Designing a minibinder against a putative AraC family regulator

The target is a putative AraC family transcriptional regulator from Pedobacter sp. BAL39, possibly a single domain of it.

Target sequence: MEMRNIKMERLNLIIHNSANTAPNRIFNLFSTLLEKQFPVEDHTQPIELRSPSEFASRLNIHVNHLNRTLKTIAQKTTSQLINERILREAKSLLRHTDWSVATISFVLGFSELTNFHTFFKKHTNWSPVRFRHSFSS

Starting binder: MSLDNGEMTPEERAAFERLEEILRRLSIRRLEELLAVVKRLIRASKGEPPPDELIMVHFTVMKVLREARRRRRRRRGGGSRRRRRRRR

The predicted pose of the binder on its target:
Amino acid sequence: MEMRNIKMERLNLIIHNSANTAPNRIFNLFSTLLEKQFPVEDHTQPIELRSPSEFASRLNIHVNHLNRTLKTIAQKTTSQLINERILREAKSLLRHTDWSVATISFVLGFSELTNFHTFFKKHTNWSPVRFRHSFSS
Amino acid sequence: MSLDNGEMTPEERAAFERLEEILRRLSIRRLEELLAVVKRLIRASKGEPPPDELIMVHFTVMKVLREARRRRRRRRGGGSRRRRRRRR
């Protein structure tokens, strides 16, 4: 039995078991929608889904239902899960691309450049420019 | 280049403030049309990231459009309440 085939079968079983309940189905669909947008490779196209309301609308459920489900399963609000993923991508783009802070803010779906600066400094204690320069020589 | 916190220079800030003033005179429909043009220009930036000025124009149009939509929503809500009182 090949190791690759065993890993794929395990992944399929995990997916099926997670989809057996309505809350687990919602969590899996949310996670799939969120992760599908990443990594960001196209500097011309912002991510499609940014706010909890946009995710809830795509899932055809009320935003309060989505938030309660994610709090139950992941112990985090919808905003917390989205923001954690956005922050991880922001750090990756700052480290691995030469894209300007404005371009990064745009592709990550921020409505204003200052909102991205505030967001990034709140979660890292660094400005985006300063964070980038900590890796360059 | 400006300070490492990513702040605009005073000249850049003044330019975008003037842009905001101009944009506030436009209807929501014209702002939506402008936003569509700006997005199309950004998508046409093959091989290179778009100029920062174009990205900042996008943010500025979005800001003004959001403000205008907020004002329209408040005006409709307030108008509805006043009309209901007058009918009584």
């Amino acid at each position: 039995m090949e190791m690759r085939n065993i890993k794929m079968e395990r992944l399929n079983l995990i997916i099926h078991n997670s989809a057996n309940t309505a809350p687990n189905r919602i969590f899996n669909l949310f996670s799939t929608l969120l992760e599908k947008q990443f990594p960001v490779e196209d500097h011309t196209q912002p991510i499609e889904l940014r706010s909890p309301s946009e995710f809830a609308s795509r899932l055809n459920i009320h935003v309060n239902h989505l938030n309660r489900t994610l709090k139950t399963i992941a112990q985090k609000t919808t905003s917390q899960l989205i923001n954690e993923r956005i922050l991880r991508e922001a750090k990756s783009l700052l480290r691995h691309t030469d894209w300007s802070v404005a371009t990064i803010s745009f592709v990550l779906g921020f409505s204003e450049l200052t909102n991205f600066h505030t967001f990034f400094k709140k979660h890292t204690n660094w400005s985006p420019v300063r964070f980038r320069h900590s890796f360059s020589s | 280049m400006s300070l490492d916190n990513g702040e605009m220079t005073p000249e850049e800030r003044a330019a975008f403030e003037r842009l905001e003033e101009i944009l506030r005179r436009l209807s929501i429909r014209r702002l939506e049309e402008l936003l569509a043009v700006v997005k199309r220009l950004i998508r046409a930036s093959k091989g290179e990231p778009p100029p920062d000025e174009l990205i900042m124009v996008h943010f500025t149009v979005m800001k003004v459009l959001r403000e205008a939509r907020r004002r329209r929503r408040r005006r409709r809500g307030g108008g509805s309440r006043r009309r209901r009182r007058r009918r009584r």

All structures and binding outcomes here are computed predictions, and none has been measured experimentally.

1. What does I42→V + M56→S do to the starting binder? Binder I42, in helix 2, packs against target T44 and F106, while binder M56, in helix 3, rests on target L113. Result: Predicted binding is much weaker, and the starting design remains the current lead. The variant cannot be placed on the target with confidence. Both substitutions remove nonpolar bulk, a likely cause, though their effects cannot be separated.

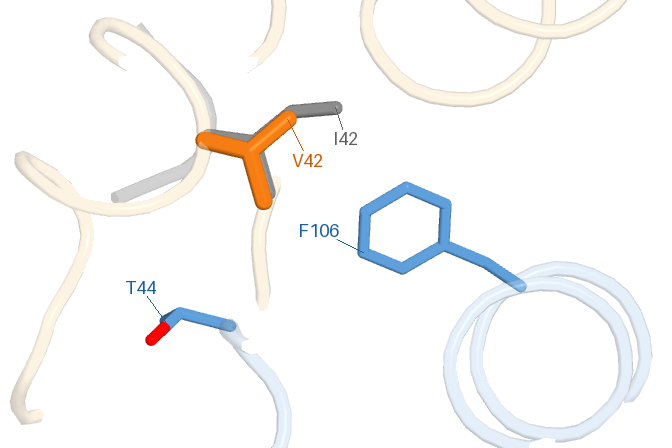
Binder I42→V beside target T44 and F106, with the old side chain gray, the new one orange and target residues blue. Throughout, dashed lines are the polar contacts of just the one model drawn; the text follows the consensus of the predictions, so the two can differ.

2. How does D52→E + K63→R compare? In binder helix 3, D52 hydrogen-bonds to target S100 and K63 grazes target E112. Result: The variant scores below the current lead and is dropped. R63 gains a salt bridge to target E112, but E52 lies against target A102 without the hydrogen bond. Glutamate's extra carbon may carry its carboxylate past the serine.

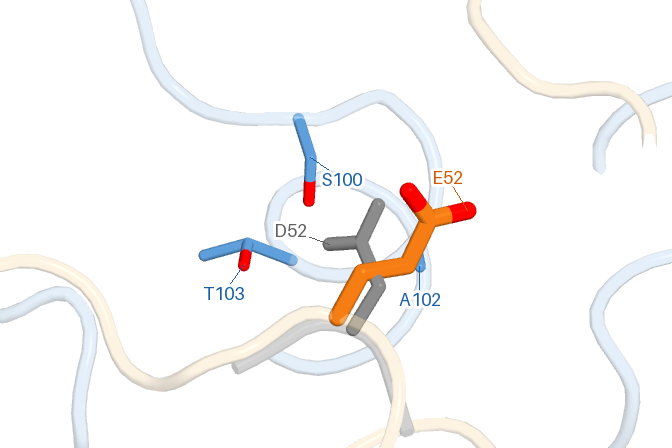
D52→E with target S100, A102 and T103.

3. What follows from P49→L + R66→H? The binder's loop residue P49 sits against target H43, and R66, in helix 3, forms a salt bridge with target E112. Result: The predicted effect is negative, so neither is kept. L49 contacts target H43 and W99, but H66 only brushes target S111, and binder S45 loses its backbone hydrogen bond to target H43. Short and mostly uncharged, histidine is probably a poor replacement for arginine here; losing proline may also loosen the loop.

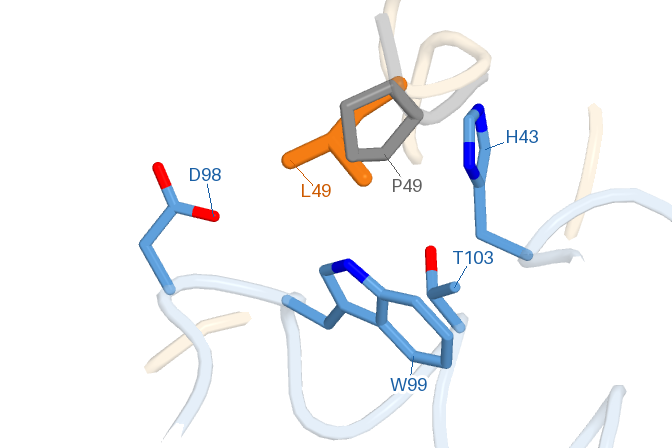
P49→L with target H43, D98, W99 and T103.

4. What about E7→H + S45→H? Binder E7, in the opening loop, has no stable target contact; S45, in helix 2, makes a backbone hydrogen bond to target H43. Result: The pair is predicted to improve binding and becomes the current lead. H45 preserves that bond, which needs no particular side chain, H7 lightly touches target H117, and binder P50 stops packing against target H43. These contacts do not explain the gain.

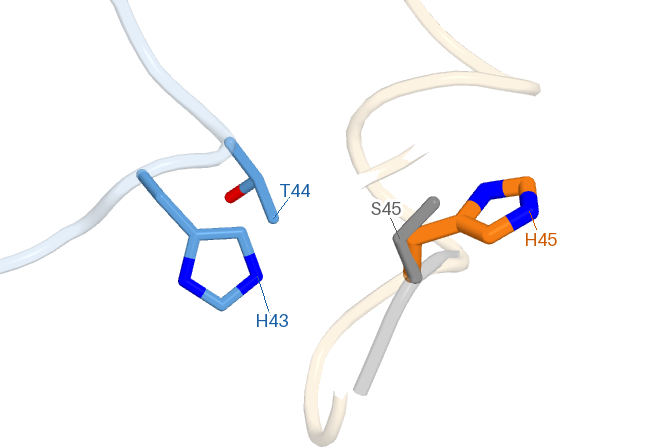
S45→H with target H43 and T44.

5. How does F59→V + R66→S fare? From binder helix 3, F59 lies against target S105, F106, S111, E112 and L113, while R66 pairs with target E112. Result: The variant scores far below the current lead and is discarded. No reliable bound arrangement emerges. Valine probably cannot cover the aromatic ring's broad footprint, and serine cannot form a salt bridge; either loss could be responsible.

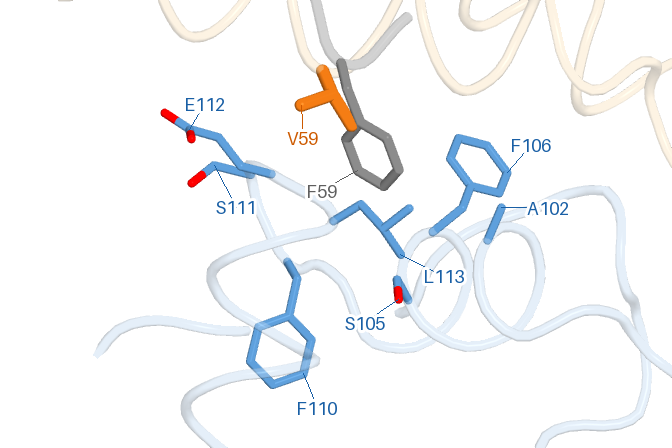
F59→V, with the variant overlaid on the earlier design's pose, among target A102, S105, F106 and F110 through L113.

6. What happens when I42→V + D52→E are combined? Binder I42 contacts target T44 and F106, and D52 hydrogen-bonds to target S100. Result: This is expected to be a much weaker binder, and the current lead stands. V42 reaches the same partners, E52 again trades the hydrogen bond for contact with target A102, and binder P50 replaces P49 against target H43. A looser fit and the missing bond may both contribute.

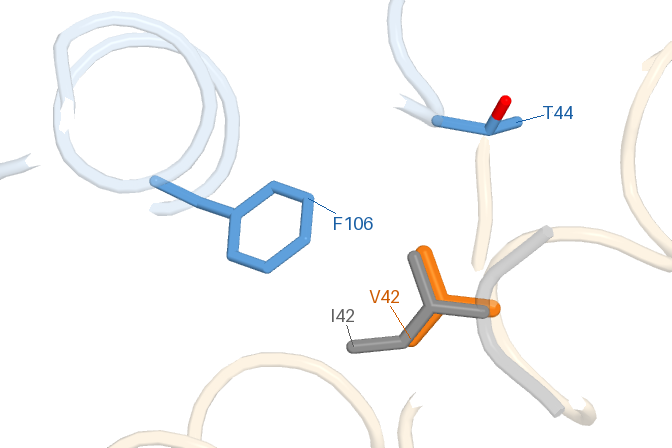
I42→V with target T44 and F106.

7. What is the effect of R43→L + I55→Q? Binder R43, in helix 2, hydrogen-bonds to target Q45; I55, in helix 3, packs against target A102 and F106. Result: The substitutions are predicted to impair binding severely and are rejected. The binder docks differently, with L43 making no lasting contact and Q55 hydrogen-bonding to the backbone of target A102. Removing a hydrogen-bond donor while putting an amide on a nonpolar patch plausibly undermines the original fit.

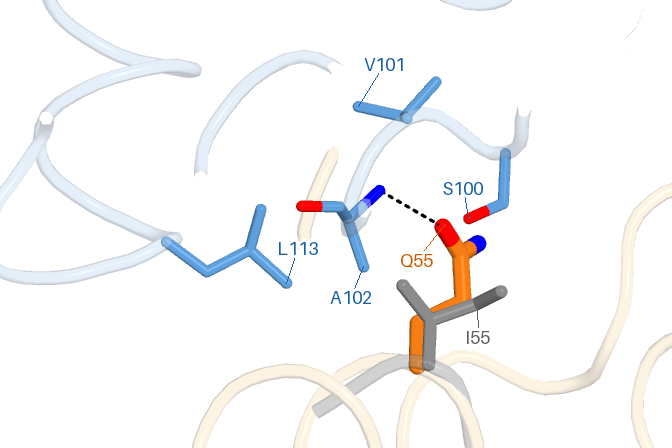
I55→Q, with the old binder overlaid on the new pose, near target S100, V101, A102 and L113.

8. Where does H7→V + I42→F leave the design? Binder H7 skims target H117, and I42 sits against target T44 and F106. Result: Predicted binding is far weaker, so the current lead is unchanged. V7 has no regular partner, F42 keeps target F106 but loses T44, and binder I55 picks up target T103. Alongside the valine variants, this suggests that isoleucine's shape suits position 42, although that position is never changed alone.

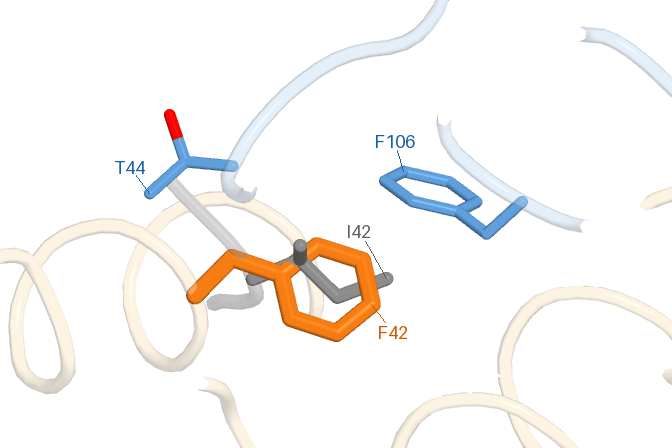
I42→F with target T44 and F106.

9. Does G47→L + H58→V change anything? Binder G47, in a loop, is marginally in contact with target H43, and H58, in helix 3, leans on target F106. Result: The variant scores about level with the current lead and is not adopted. L47 makes no stable contact, while V58 still meets target F106. Position 58 apparently does not require a ring.

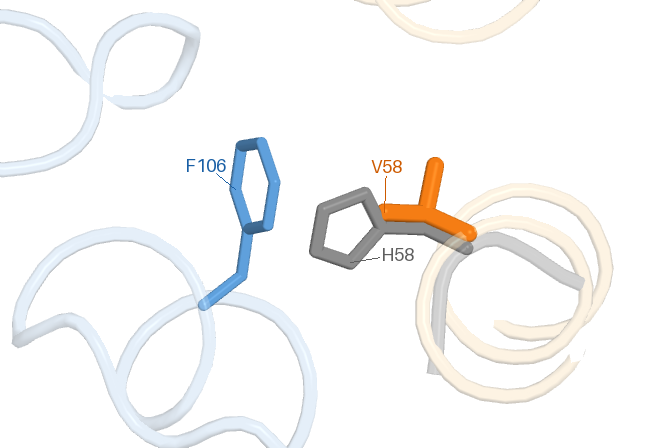
H58→V with target F106.

10. What comes of H58→Y + M62→G? In binder helix 3, H58 contacts target F106 and M62 just reaches target S111. Result: The predicted effect is positive, making this the current lead. Y58 packs against target F106, G62 has no steady contact, and binder R66 gains a hydrogen bond to the backbone of target S111. Tyrosine may offer more packing surface, or removing methionine may make room for R66; neither can be credited alone.

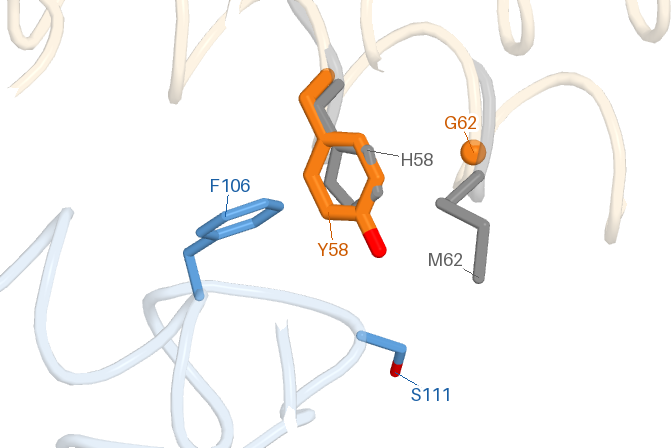
H58→Y + M62→G with target F106 and S111.

11. How does the opening loop respond to D4→P + H7→I? Binder D4 grazes target V129, and H7 now has no consistent partner. Result: Predicted binding is essentially unchanged, and the current lead stays. P4 makes a backbone-to-backbone hydrogen bond with target V101, while I7 finds no lasting contact. A new bond in a presumably flexible loop may add little.

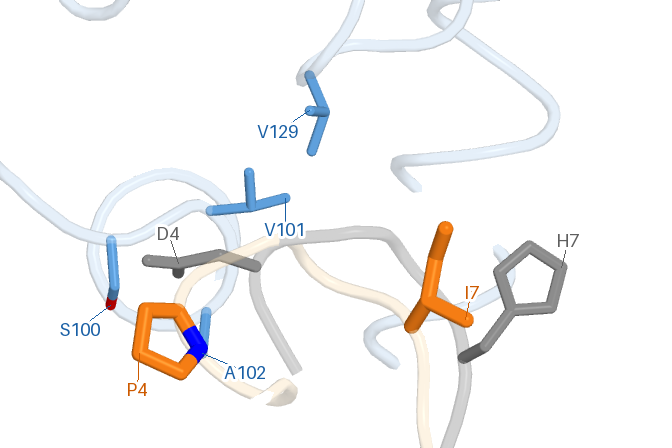
D4→P + H7→I with target S100, V101, A102 and V129.

12. What does R43→Q + K46→N do? Binder R43 hydrogen-bonds to target Q45, and the loop residue K46 lightly touches target H43 and T44. Result: The predicted effect is strongly negative, and both are set aside. Q43 retains the hydrogen bond, but N46 loses contact. Binder I42 leaves target T44, binder I55 shifts from target F106 to T103, and binder K39 meets target P46. Losing two long, positive side chains may unsettle helix 2 against this target loop, which includes the acidic D42.

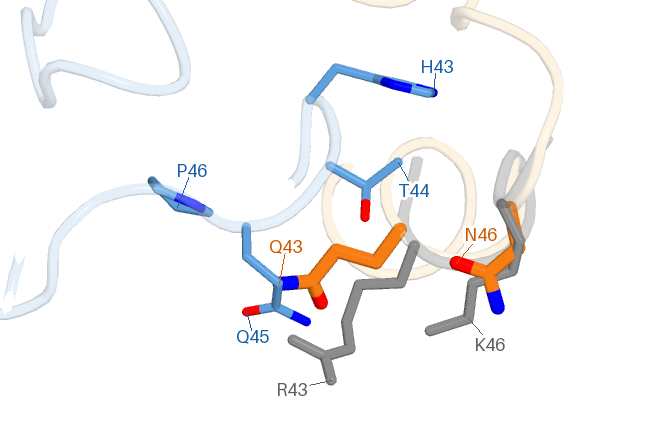
R43→Q + K46→N with target H43, T44, Q45 and P46.

13. How does P50→V + K63→R perform? Binder P50, in the loop before helix 3, brushes target H43 and T103, and K63 has slight contact with target E112. Result: Predicted binding is stronger, and the variant becomes the current lead. R63 packs against target E112 and forms a salt bridge with it, while V50 skims target H43, T44 and T103. Binder L3 and D4 settle onto target L113 and V101, respectively, and binder I55 moves from target F106 to T103. Binder P49 no longer packs on target H43, and R66 loses its bond to target S111. The new salt bridge plausibly helps, though V50 may contribute; in variant 2, E52 may have outweighed any benefit from R63.

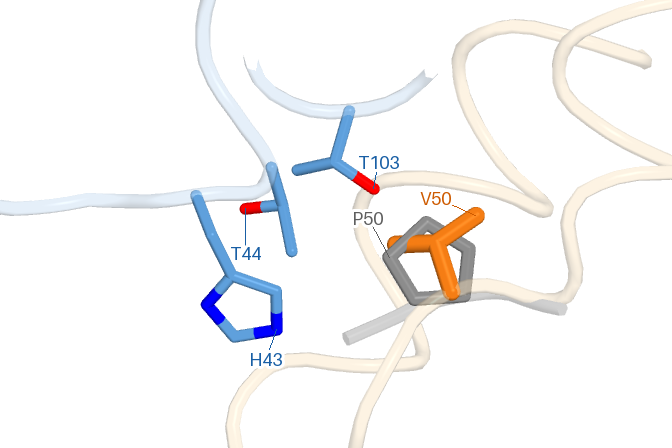
P50→V with target H43, T44 and T103.

14. What about S2→T + E12→Q? Neither binder S2, in the opening loop, nor E12, in helix 1, has a stable target contact. Result: The predicted effect is neutral, and neither is retained. The new residues also lack partners. Binder L3 comes off target L113, suggesting that this contact matters little.

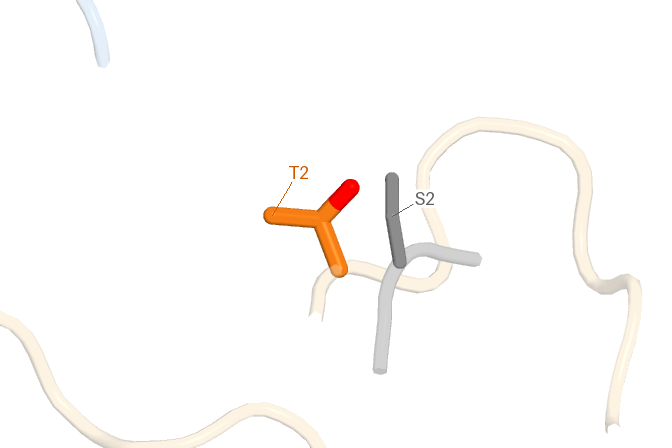
S2→T, with no target residue near enough to draw.

15. How does E53→G + R85→A compare? Binder E53 and R85 both lie in helix 3, without regular target contact. Result: The variant scores about the same as the current lead, which is kept. G53 and A85 make no steady contacts either, so these side chains probably add little to the interface.

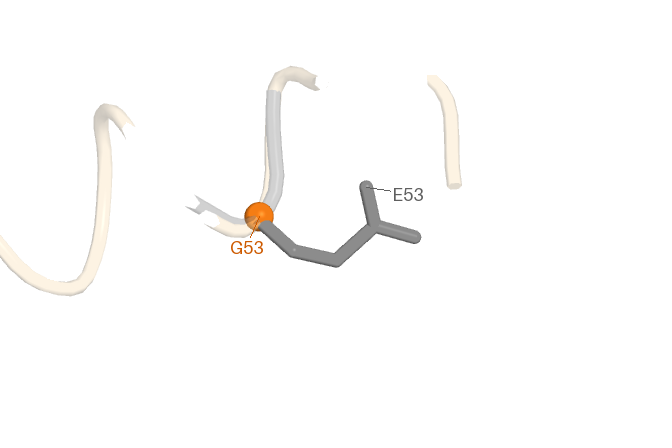
E53→G, with no target residue close enough to show.

16. What follows from S80→R + R82→A? Binder S80 and R82 sit far along helix 3, and neither engages the target consistently. Result: Predicted binding stays much the same, and the pair is not carried forward. R80 and A82 likewise find no partner, so moving this charge seems immaterial.

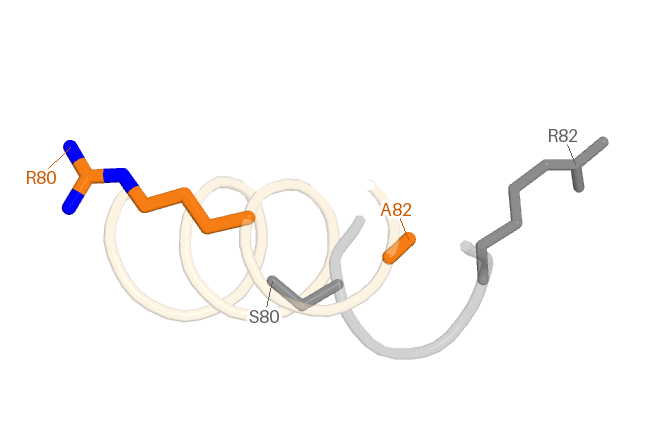
S80→R + R82→A, with the old binder overlaid on the new pose and no target residue within drawing range.

The best design is variant 13, carrying E7→H + S45→H + P50→V + H58→Y + M62→G + K63→R. It is expected to be a much stronger binder than the starting design, and its interface is predicted with confidence.

Final binder: MSLDNGHMTPEERAAFERLEEILRRLSIRRLEELLAVVKRLIRAHKGEPVPDELIMVYFTVGRVLREARRRRRRRRGGGSRRRRRRRR

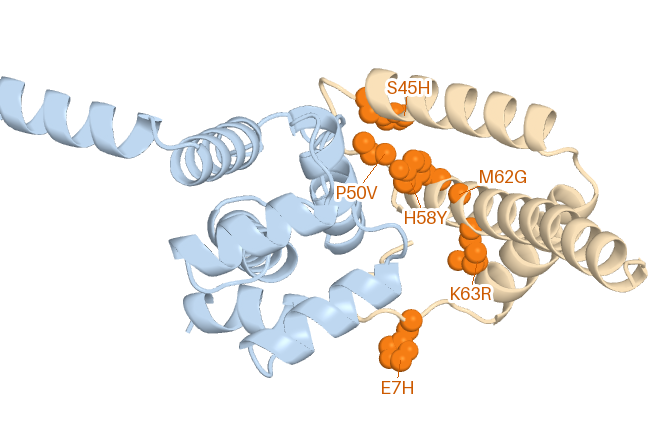
The final complex, with the target pale blue, the binder pale orange and side chains that differ from the start as orange spheres.

What does this target want from a binder? Since every substitution comes paired, advice on single positions is inferred. The predictions favor a nonpolar center: binder F59 across target S105, F106 and S111 through L113, I42 against target T44 and F106, I55 against target A102 and T103, and M56 against target L113. Binder position 58 also meets target F106; valine is tolerated there, and tyrosine accompanies a predicted gain when paired with G62.

Around that center, they favor arginines at binder 63 and 66 for target E112, a short aspartate at 52 for target S100, and long, positive side chains at 43 and 46. Backbone hydrogen bonds from binder 45 and 48 hold target H43. They disfavor shrinking the central residues or making them polar, resizing I42, lengthening D52 and replacing R66 with a short side chain. The tested positions that lack target contact, such as binder 2, 12, 53, 80, 82 and 85, can change with little predicted effect.